# Substitutions in a nanobody designed against a TfoX/Sxy family protein

The target, a TfoX/Sxy family protein from a Thermoleophilia bacterium, or possibly one domain of it: MSPGTGAPEGMRNIGPTTAKWLTEVGIDSPERLRRVGAAEAYRMIKAWRPWDVTLILLWALEGAINDIDWIDVSPERRLELRREVDEVEPD

The starting nanobody (VHH), which is the binder: QVQLVESGGGLVQAGGSLRLSCAASGADFELYLMTWFRQAPGKEREFVAAVAPMGGSTTYLPSVKGRFTISRDNAKNTVYLQMSSLKPEDTAVYYCGGFRPGDTRESRLKTYWGQGTQVTVSS

The predicted pose of the binder on its target:
Amino acid sequence: MSPGTGAPEGMRNIGPTTAKWLTEVGIDSPERLRRVGAAEAYRMIKAWRPWDVTLILLWALEGAINDIDWIDVSPERRLELRREVDEVEPD
Amino acid sequence: QVQLVESGGGLVQAGGSLRLSCAASGADFELYLMTWFRQAPGKEREFVAAVAPMGGSTTYLPSVKGRFTISRDNAKNTVYLQMSSLKPEDTAVYYCGGFRPGDTRESRLKTYWGQGTQVTVSS
């Protein structure tokens, strides 16, 4: 586990604020973010801070995982991700 | 399976206080991000407060910050919402929620909701 201050910090598309949010919800390394995936990470941050979360965050997380700029996340992939985040999991 | 059971709701006069509790069953409670949401008739469900896994950091809906305090007791598998200076607009069914990130891509986010407890604030 990285001993750094904002563990996914340094990933493409991930600034200090997003890195802090990821760490606070338990996604505290780039390896952890890759394992969790963009849709689940987005849903955790939305549960943590719903008022400022937009789909740009979802694209940023996906791009970070694949080391591409968020703007380059394909339309097909964006549709898949939106479907994943819109699913409601019953208890 | 995790089950969440809220309690502590009721009728209270404006300016009063209530403490809501949410008892959780199941393993690994300390790994869950715990939340309170509320829903008034005819309105969308609204975030109220959250407390990070393991404890520590908290977040609040701006309109309740300073009046409500979320806390957790990991030894008792319980999250609390202390509500003070209650206003009629706080009237709602309050729901406890729990969210746990997966450890791998094969694991889906685990989300759980309670059945809610009614809070009614009279003027």

The site is mostly helical. On the target, Val25, Met44, Ala47 and Trp48 form a hydrophobic patch, flanked by Pro50 and Trp51 and by charged residues including Arg34, Arg35, Glu40 and Arg43. The binder's CDR1 and CDR2 gather around target Trp48, its framework residue Phe47 meets target Pro50 and Trp51, and CDR3 reaches across Met44 to the charged region. Residues are numbered sequentially along each chain, without an antibody numbering scheme.

All structures and binding changes here are computed, not measured, and outcomes reflect how a model scores each predicted interface. Each step makes substitutions in the incumbent, the best design so far, and is compared with it.

## Step 1: A52Y and T111H

This pair is predicted to impair binding. In the incumbent, CDR2 Ala52 lies against target Trp48, while CDR3 Thr111 only grazes target Arg43. The variant has no reliable placement on the target. Tyrosine may be too large for the space beside Trp48, but the two effects cannot be separated.

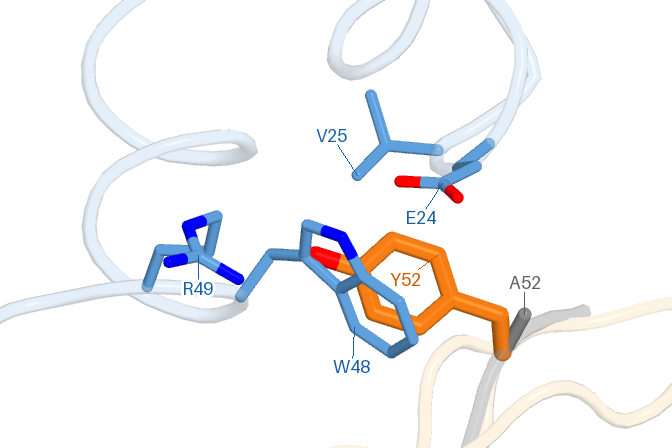
A52Y, overlaid on the incumbent's pose near target Glu24, Val25, Trp48 and Arg49, with the old side chain gray, the new one orange and target residues blue. These views use one predicted model apiece and draw its polar contacts as dashes; the discussion ignores those that don't recur across predictions.

## Step 2: L33F and G102V

The variant is inferior by the score. CDR1 Leu33 normally touches target Val25, Met44 and Trp48, and CDR3 Gly102 skims target Arg32, Val36 and Glu40. With both enlarged, the binding mode becomes uncertain. A rigid ring might crowd the patch, or valine might restrict a loop that relies on glycine's flexibility.

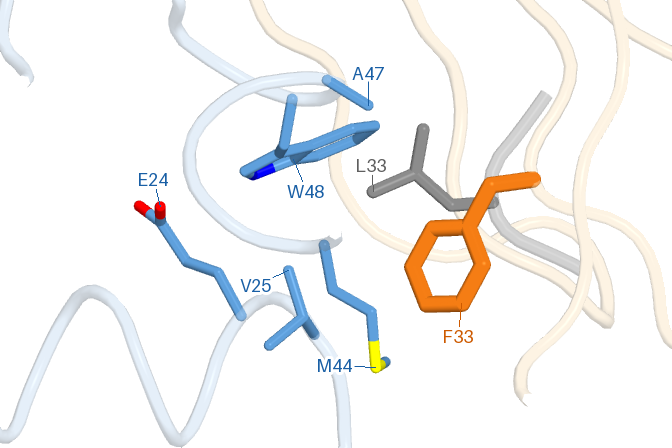
L33F with target Glu24, Val25, Met44, Ala47 and Trp48.

## Step 3: L33I and E106P

Predicted affinity falls, and the model cannot settle on a complex. Isoleucine has leucine's volume but branches nearer the backbone, which may fit the hydrophobic patch less well. CDR3 Glu106 has no consistent target contact, although proline there could distort the loop.

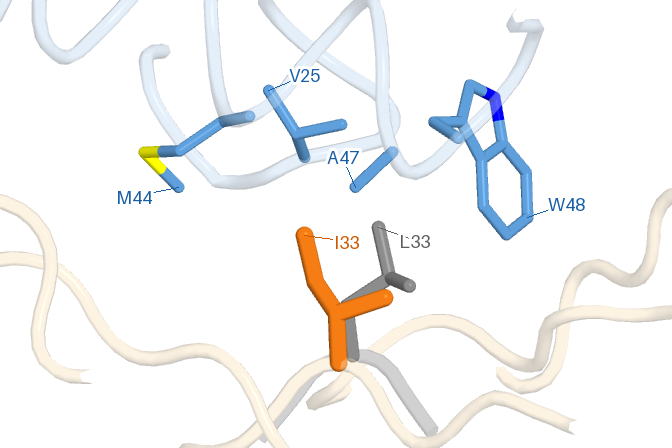
L33I with target Val25, Met44, Ala47 and Trp48.

## Step 4: S57Y and L109K

The predicted effect is negative. CDR2 Ser57 rests on target Trp48. CDR3 Leu109 lies against target Glu40, Arg43 and Met44, and its backbone hydrogen-bonds to Glu40. The variant's own contacts are uncertain, but lysine would bring positive charge near Arg43 and tyrosine would add bulk beside Trp48. Either could be responsible.

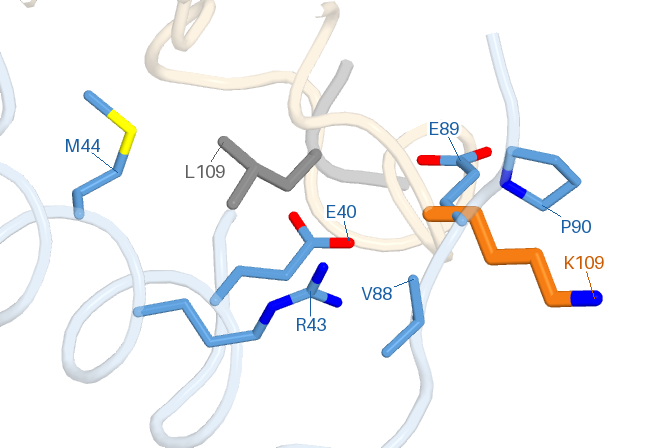
L109K, overlaid on the incumbent's pose, with target Glu40, Arg43, Met44, Val88, Glu89 and Pro90.

## Step 5: A50V and T104A

Together these are predicted to be harmful, and no dependable pose emerges. CDR2 Ala50 is another small residue against target Trp48, where valine may lack room. CDR3 Thr104 only brushes target Arg35, but its part in the loss cannot be excluded.

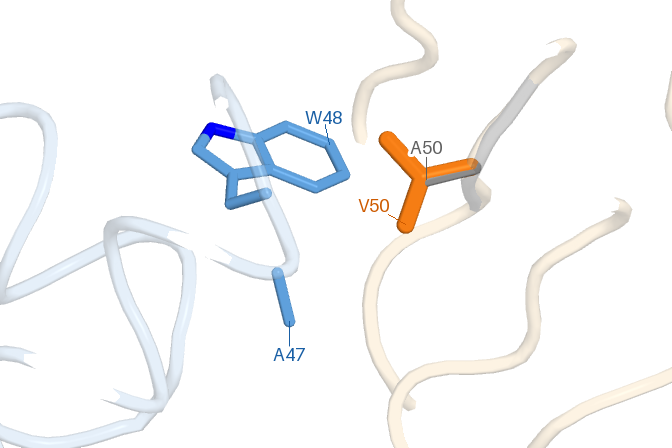
A50V, overlaid on the incumbent's pose, with target Ala47 and Trp48.

## Step 6: L33I and R108L

This combination is inferior by the score. CDR3 Arg108 sits near the like charge of target Arg43, so leucine could in principle relieve repulsion. Yet the complex is poorly defined. The L33I substitution shared with step 3 is a suspect, although it is accompanied both times.

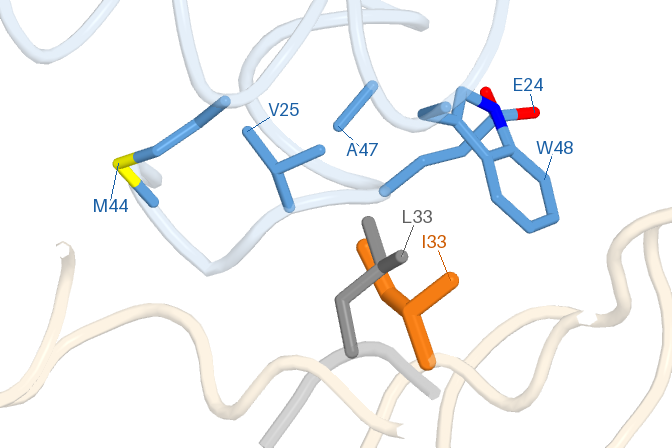
L33I with target Glu24, Val25, Met44, Ala47 and Trp48.

## Step 7: R105Y and S107R

Predicted affinity falls with these CDR3 substitutions. Despite lying near target Arg77, binder Arg105 hydrogen-bonds to the backbone of target Arg34 and pairs backbone to backbone with target Arg35. Binder Ser107 has only marginal contact with target Glu40. The variant cannot be placed with confidence, perhaps because tyrosine cannot reproduce arginine's hydrogen bonding or because Arg107 disturbs the loop.

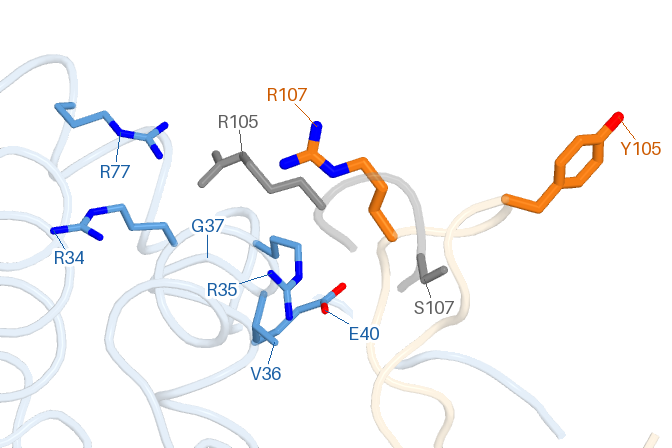
R105Y and S107R, overlaid on the incumbent's pose, with target Arg34, Arg35, Val36, Gly37, Glu40 and Arg77.

## Step 8: T35E

This substitution is predicted to impair binding, and it leaves the docking uncertain. CDR1 Thr35 makes only glancing contact with target Ala47. Glutamate would put a longer, charged side chain beside a nonpolar surface, plausibly shedding water without gaining a partner.

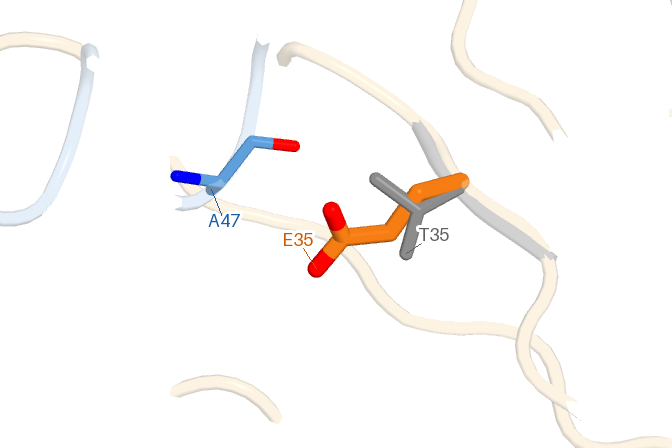
T35E, overlaid on the incumbent's pose, with target Ala47.

## Step 9: P101L

Predicted affinity rises sharply. CDR3 Pro101 touches target Met44; leucine keeps that contact and also reaches target Ile27. The longer side chain appears to fill hydrophobic space that the proline ring leaves open, outweighing a lost contact between binder Leu33 and target Val25. This variant becomes the incumbent.

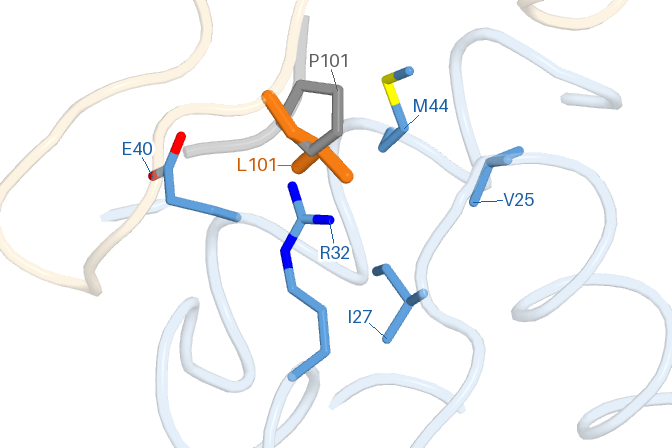
P101L with target Val25, Ile27, Arg32, Glu40 and Met44.

## Step 10: L33A

The predicted effect is strongly negative. Binder Leu33 now lies against target Met44 and Trp48, and trimming it to a methyl group leaves no trustworthy pose. Because the substitution is made alone, it shows that this position matters. Taken with the earlier phenylalanine and isoleucine variants, it suggests that both size and shape count.

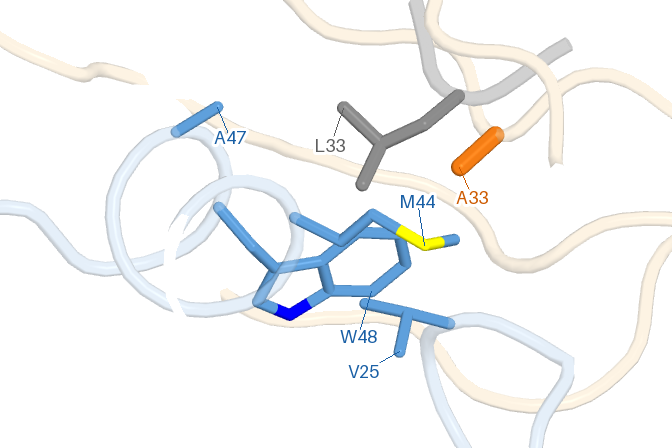
L33A with target Val25, Met44, Ala47 and Trp48.

## Step 11: T104Y

Tyrosine here is predicted to be harmful. Binder Thr104 grazes target Arg35 and Val36, whereas the ring makes fuller contact with Arg35. However, binder Arg108 loses the packing and salt bridge it has in this incumbent with target Glu40, along with a hydrogen bond to the backbone of target Glu84. The local gain may come at the price of shifting CDR3.

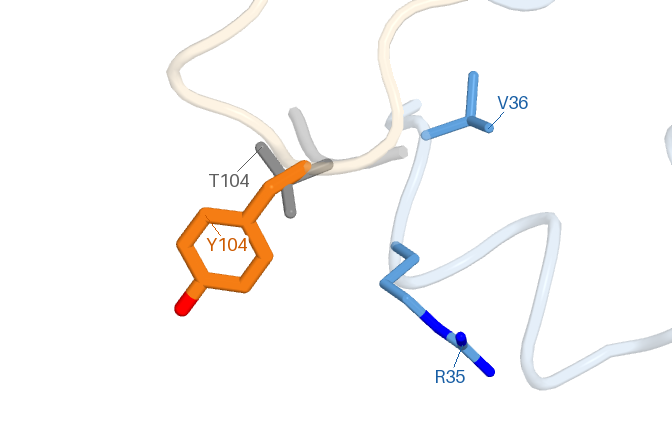
T104Y with target Arg35 and Val36.

## Step 12: S107Y

The variant is inferior by the score. Like serine, tyrosine at binder position 107 scarcely reaches target Glu40, so its bulk adds no useful contact. Neighboring Arg108 loses its packing and salt bridge with Glu40 and moves away from target Arg43, again suggesting a disturbed loop.

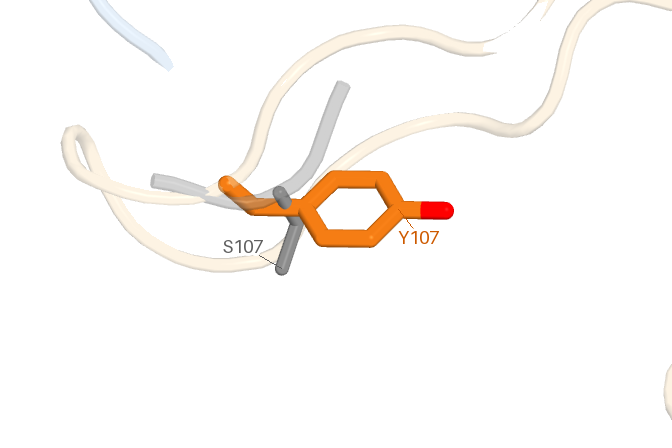
S107Y, with no target residue close enough to be drawn.

## Step 13: F99Y and S107G

Predicted affinity falls. CDR3 Phe99 touches target Ala47, and tyrosine adds target Met44, while Gly107 gives up serine's faint contact with target Glu40. Binder Leu33 and Leu101 gain contacts with target Val25 and Val36, respectively. Against this, binder Arg105 loses its backbone pairing with target Arg35, and binder Arg108 no longer rests on Glu40. Glycine may loosen the loop, though this step cannot assign the cause.

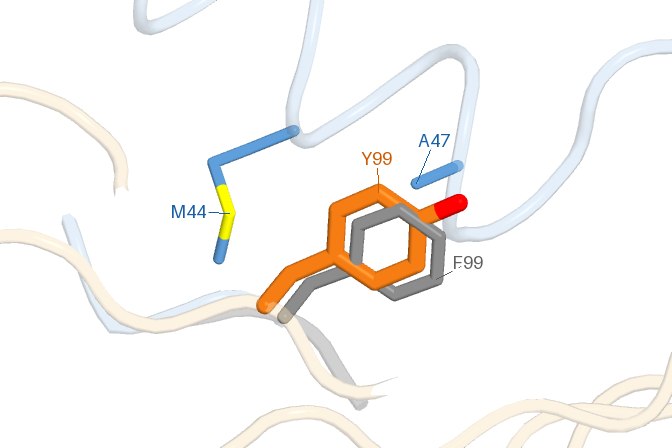
F99Y with target Met44 and Ala47.

## Step 14: D103P and R108K

The pair is predicted to improve binding, and both substitutions are carried forward. Binder Asp103 grazes target Arg35 and Val36, and proline grazes only Arg35. Binder Lys108 keeps arginine's salt bridge to target Glu40 and avoids target Arg43, but gives up contacts with target Glu84 and Glu89. The contacts do not clearly explain the gain. Proline may stiffen CDR3 favorably, or lysine may ease repulsion.

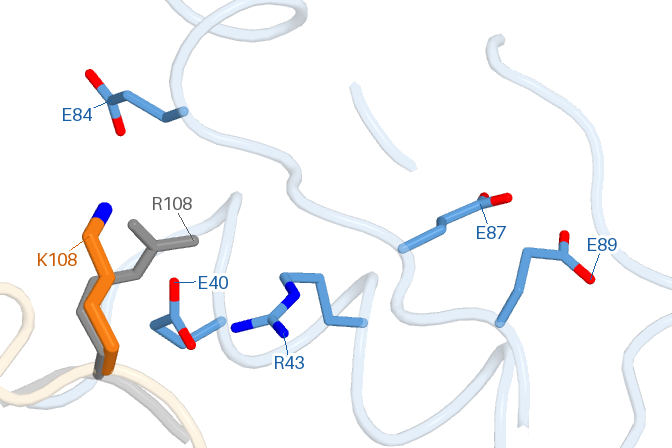
R108K with target Glu40, Arg43, Glu84, Glu87 and Glu89.

## Step 15: F99Y

Alone, this substitution is predicted to be harmless but no help, so the incumbent keeps Phe99. Either ring contacts target Ala47. Binder Phe47 loses contact with target Trp48, and binder Lys108 loses its salt bridge to target Glu40, with little net effect. This points toward S107G as the problem in step 13, although the background has changed.

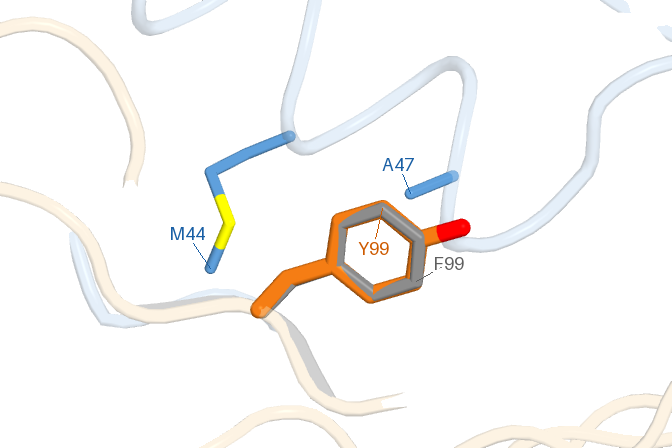
F99Y with target Met44 and Ala47.

## Step 16: S57P and L109V

The variant is superior by the score and becomes the incumbent. Binder Pro57 touches target Glu24 and Trp48, as serine does in the preceding design. Binder Val109 keeps the backbone hydrogen bond to target Glu40 and the contacts with target Arg43 and Met44, and it also nestles against Glu40. Proline may steady CDR2, or the shorter valine may seat CDR3 more closely; neither is tested alone.

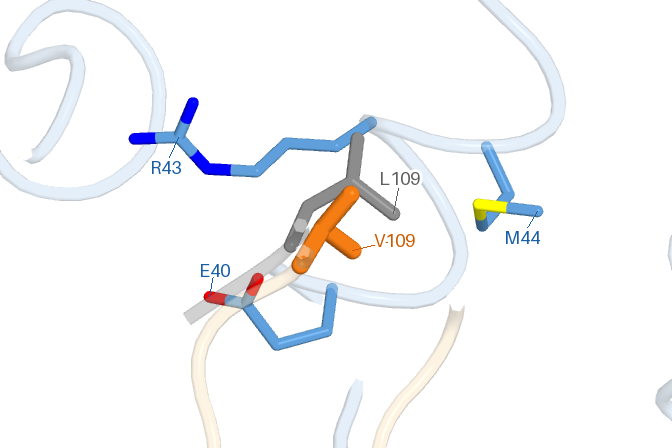
L109V with target Glu40, Arg43 and Met44.

## Step 17: K108R

Predicted affinity is essentially unchanged, and lysine stays. Both binder side chains form a salt bridge with target Glu40. Arginine adds another with target Glu87 and a hydrogen bond to the backbone of target Glu84, but it approaches target Arg43 and loses lysine's packing on Glu40. These effects may cancel. The tie hints that D103P drives the gain in step 14, without establishing it.

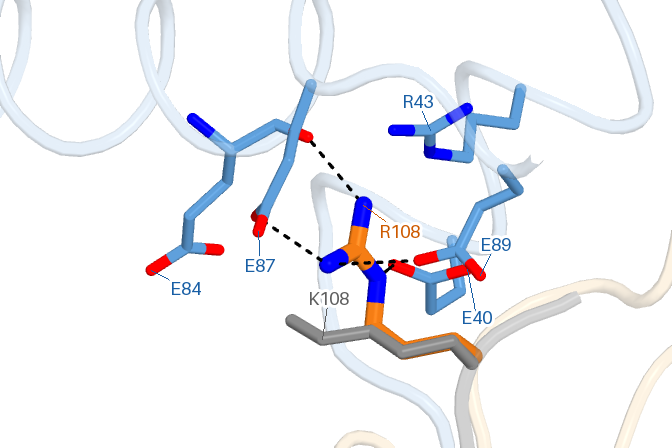
K108R with target Glu40, Arg43, Glu84, Glu87 and Glu89.

## The resulting design

The best design is that of step 16, carrying S57P, P101L, D103P, R108K and L109V. It is far superior to the start by the score, and its interface is predicted with confidence.

Its sequence: QVQLVESGGGLVQAGGSLRLSCAASGADFELYLMTWFRQAPGKEREFVAAVAPMGGPTTYLPSVKGRFTISRDNAKNTVYLQMSSLKPEDTAVYYCGGFRLGPTRESKVKTYWGQGTQVTVSS

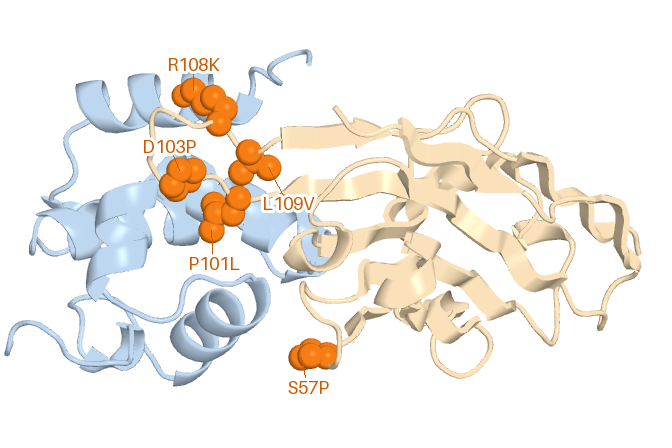
The whole final complex, with the target pale blue, the binder pale orange and side chains that differ from the start as orange spheres.

## What this target asks of a binder

The predictions favor closely fitted hydrophobic side chains around target Met44 and Trp48. Leucine suits binder position 33, against target Val25, Met44 and Trp48, and position 101, where it finally reaches target Ile27, Val36, Glu40 and Met44. These positions have the clearest evidence from single substitutions. Position 99 accepts phenylalanine or tyrosine. Around target Trp48, the favored design keeps Phe47, the small Ala50 and Ala52, a compact Pro57, and Thr59, which hydrogen-bonds to the Trp48 backbone.

In the charged region, the predictions favor a CDR3 that preserves Arg105's hydrogen bonds to the target backbone at Arg34 and Arg35, with lysine or arginine at 108 near target Glu40 and a compact nonpolar residue at 109. Pro57, Pro103 and Val109 are supported only as members of pairs.

The predictions argue against shrinking binder Leu33, placing glutamate at binder position 35, or adding tyrosine at the peripheral positions 104 and 107. Evidence from paired substitutions also cautions against extra bulk beside target Trp48. An added contact is worth judging by what it displaces elsewhere in the loop.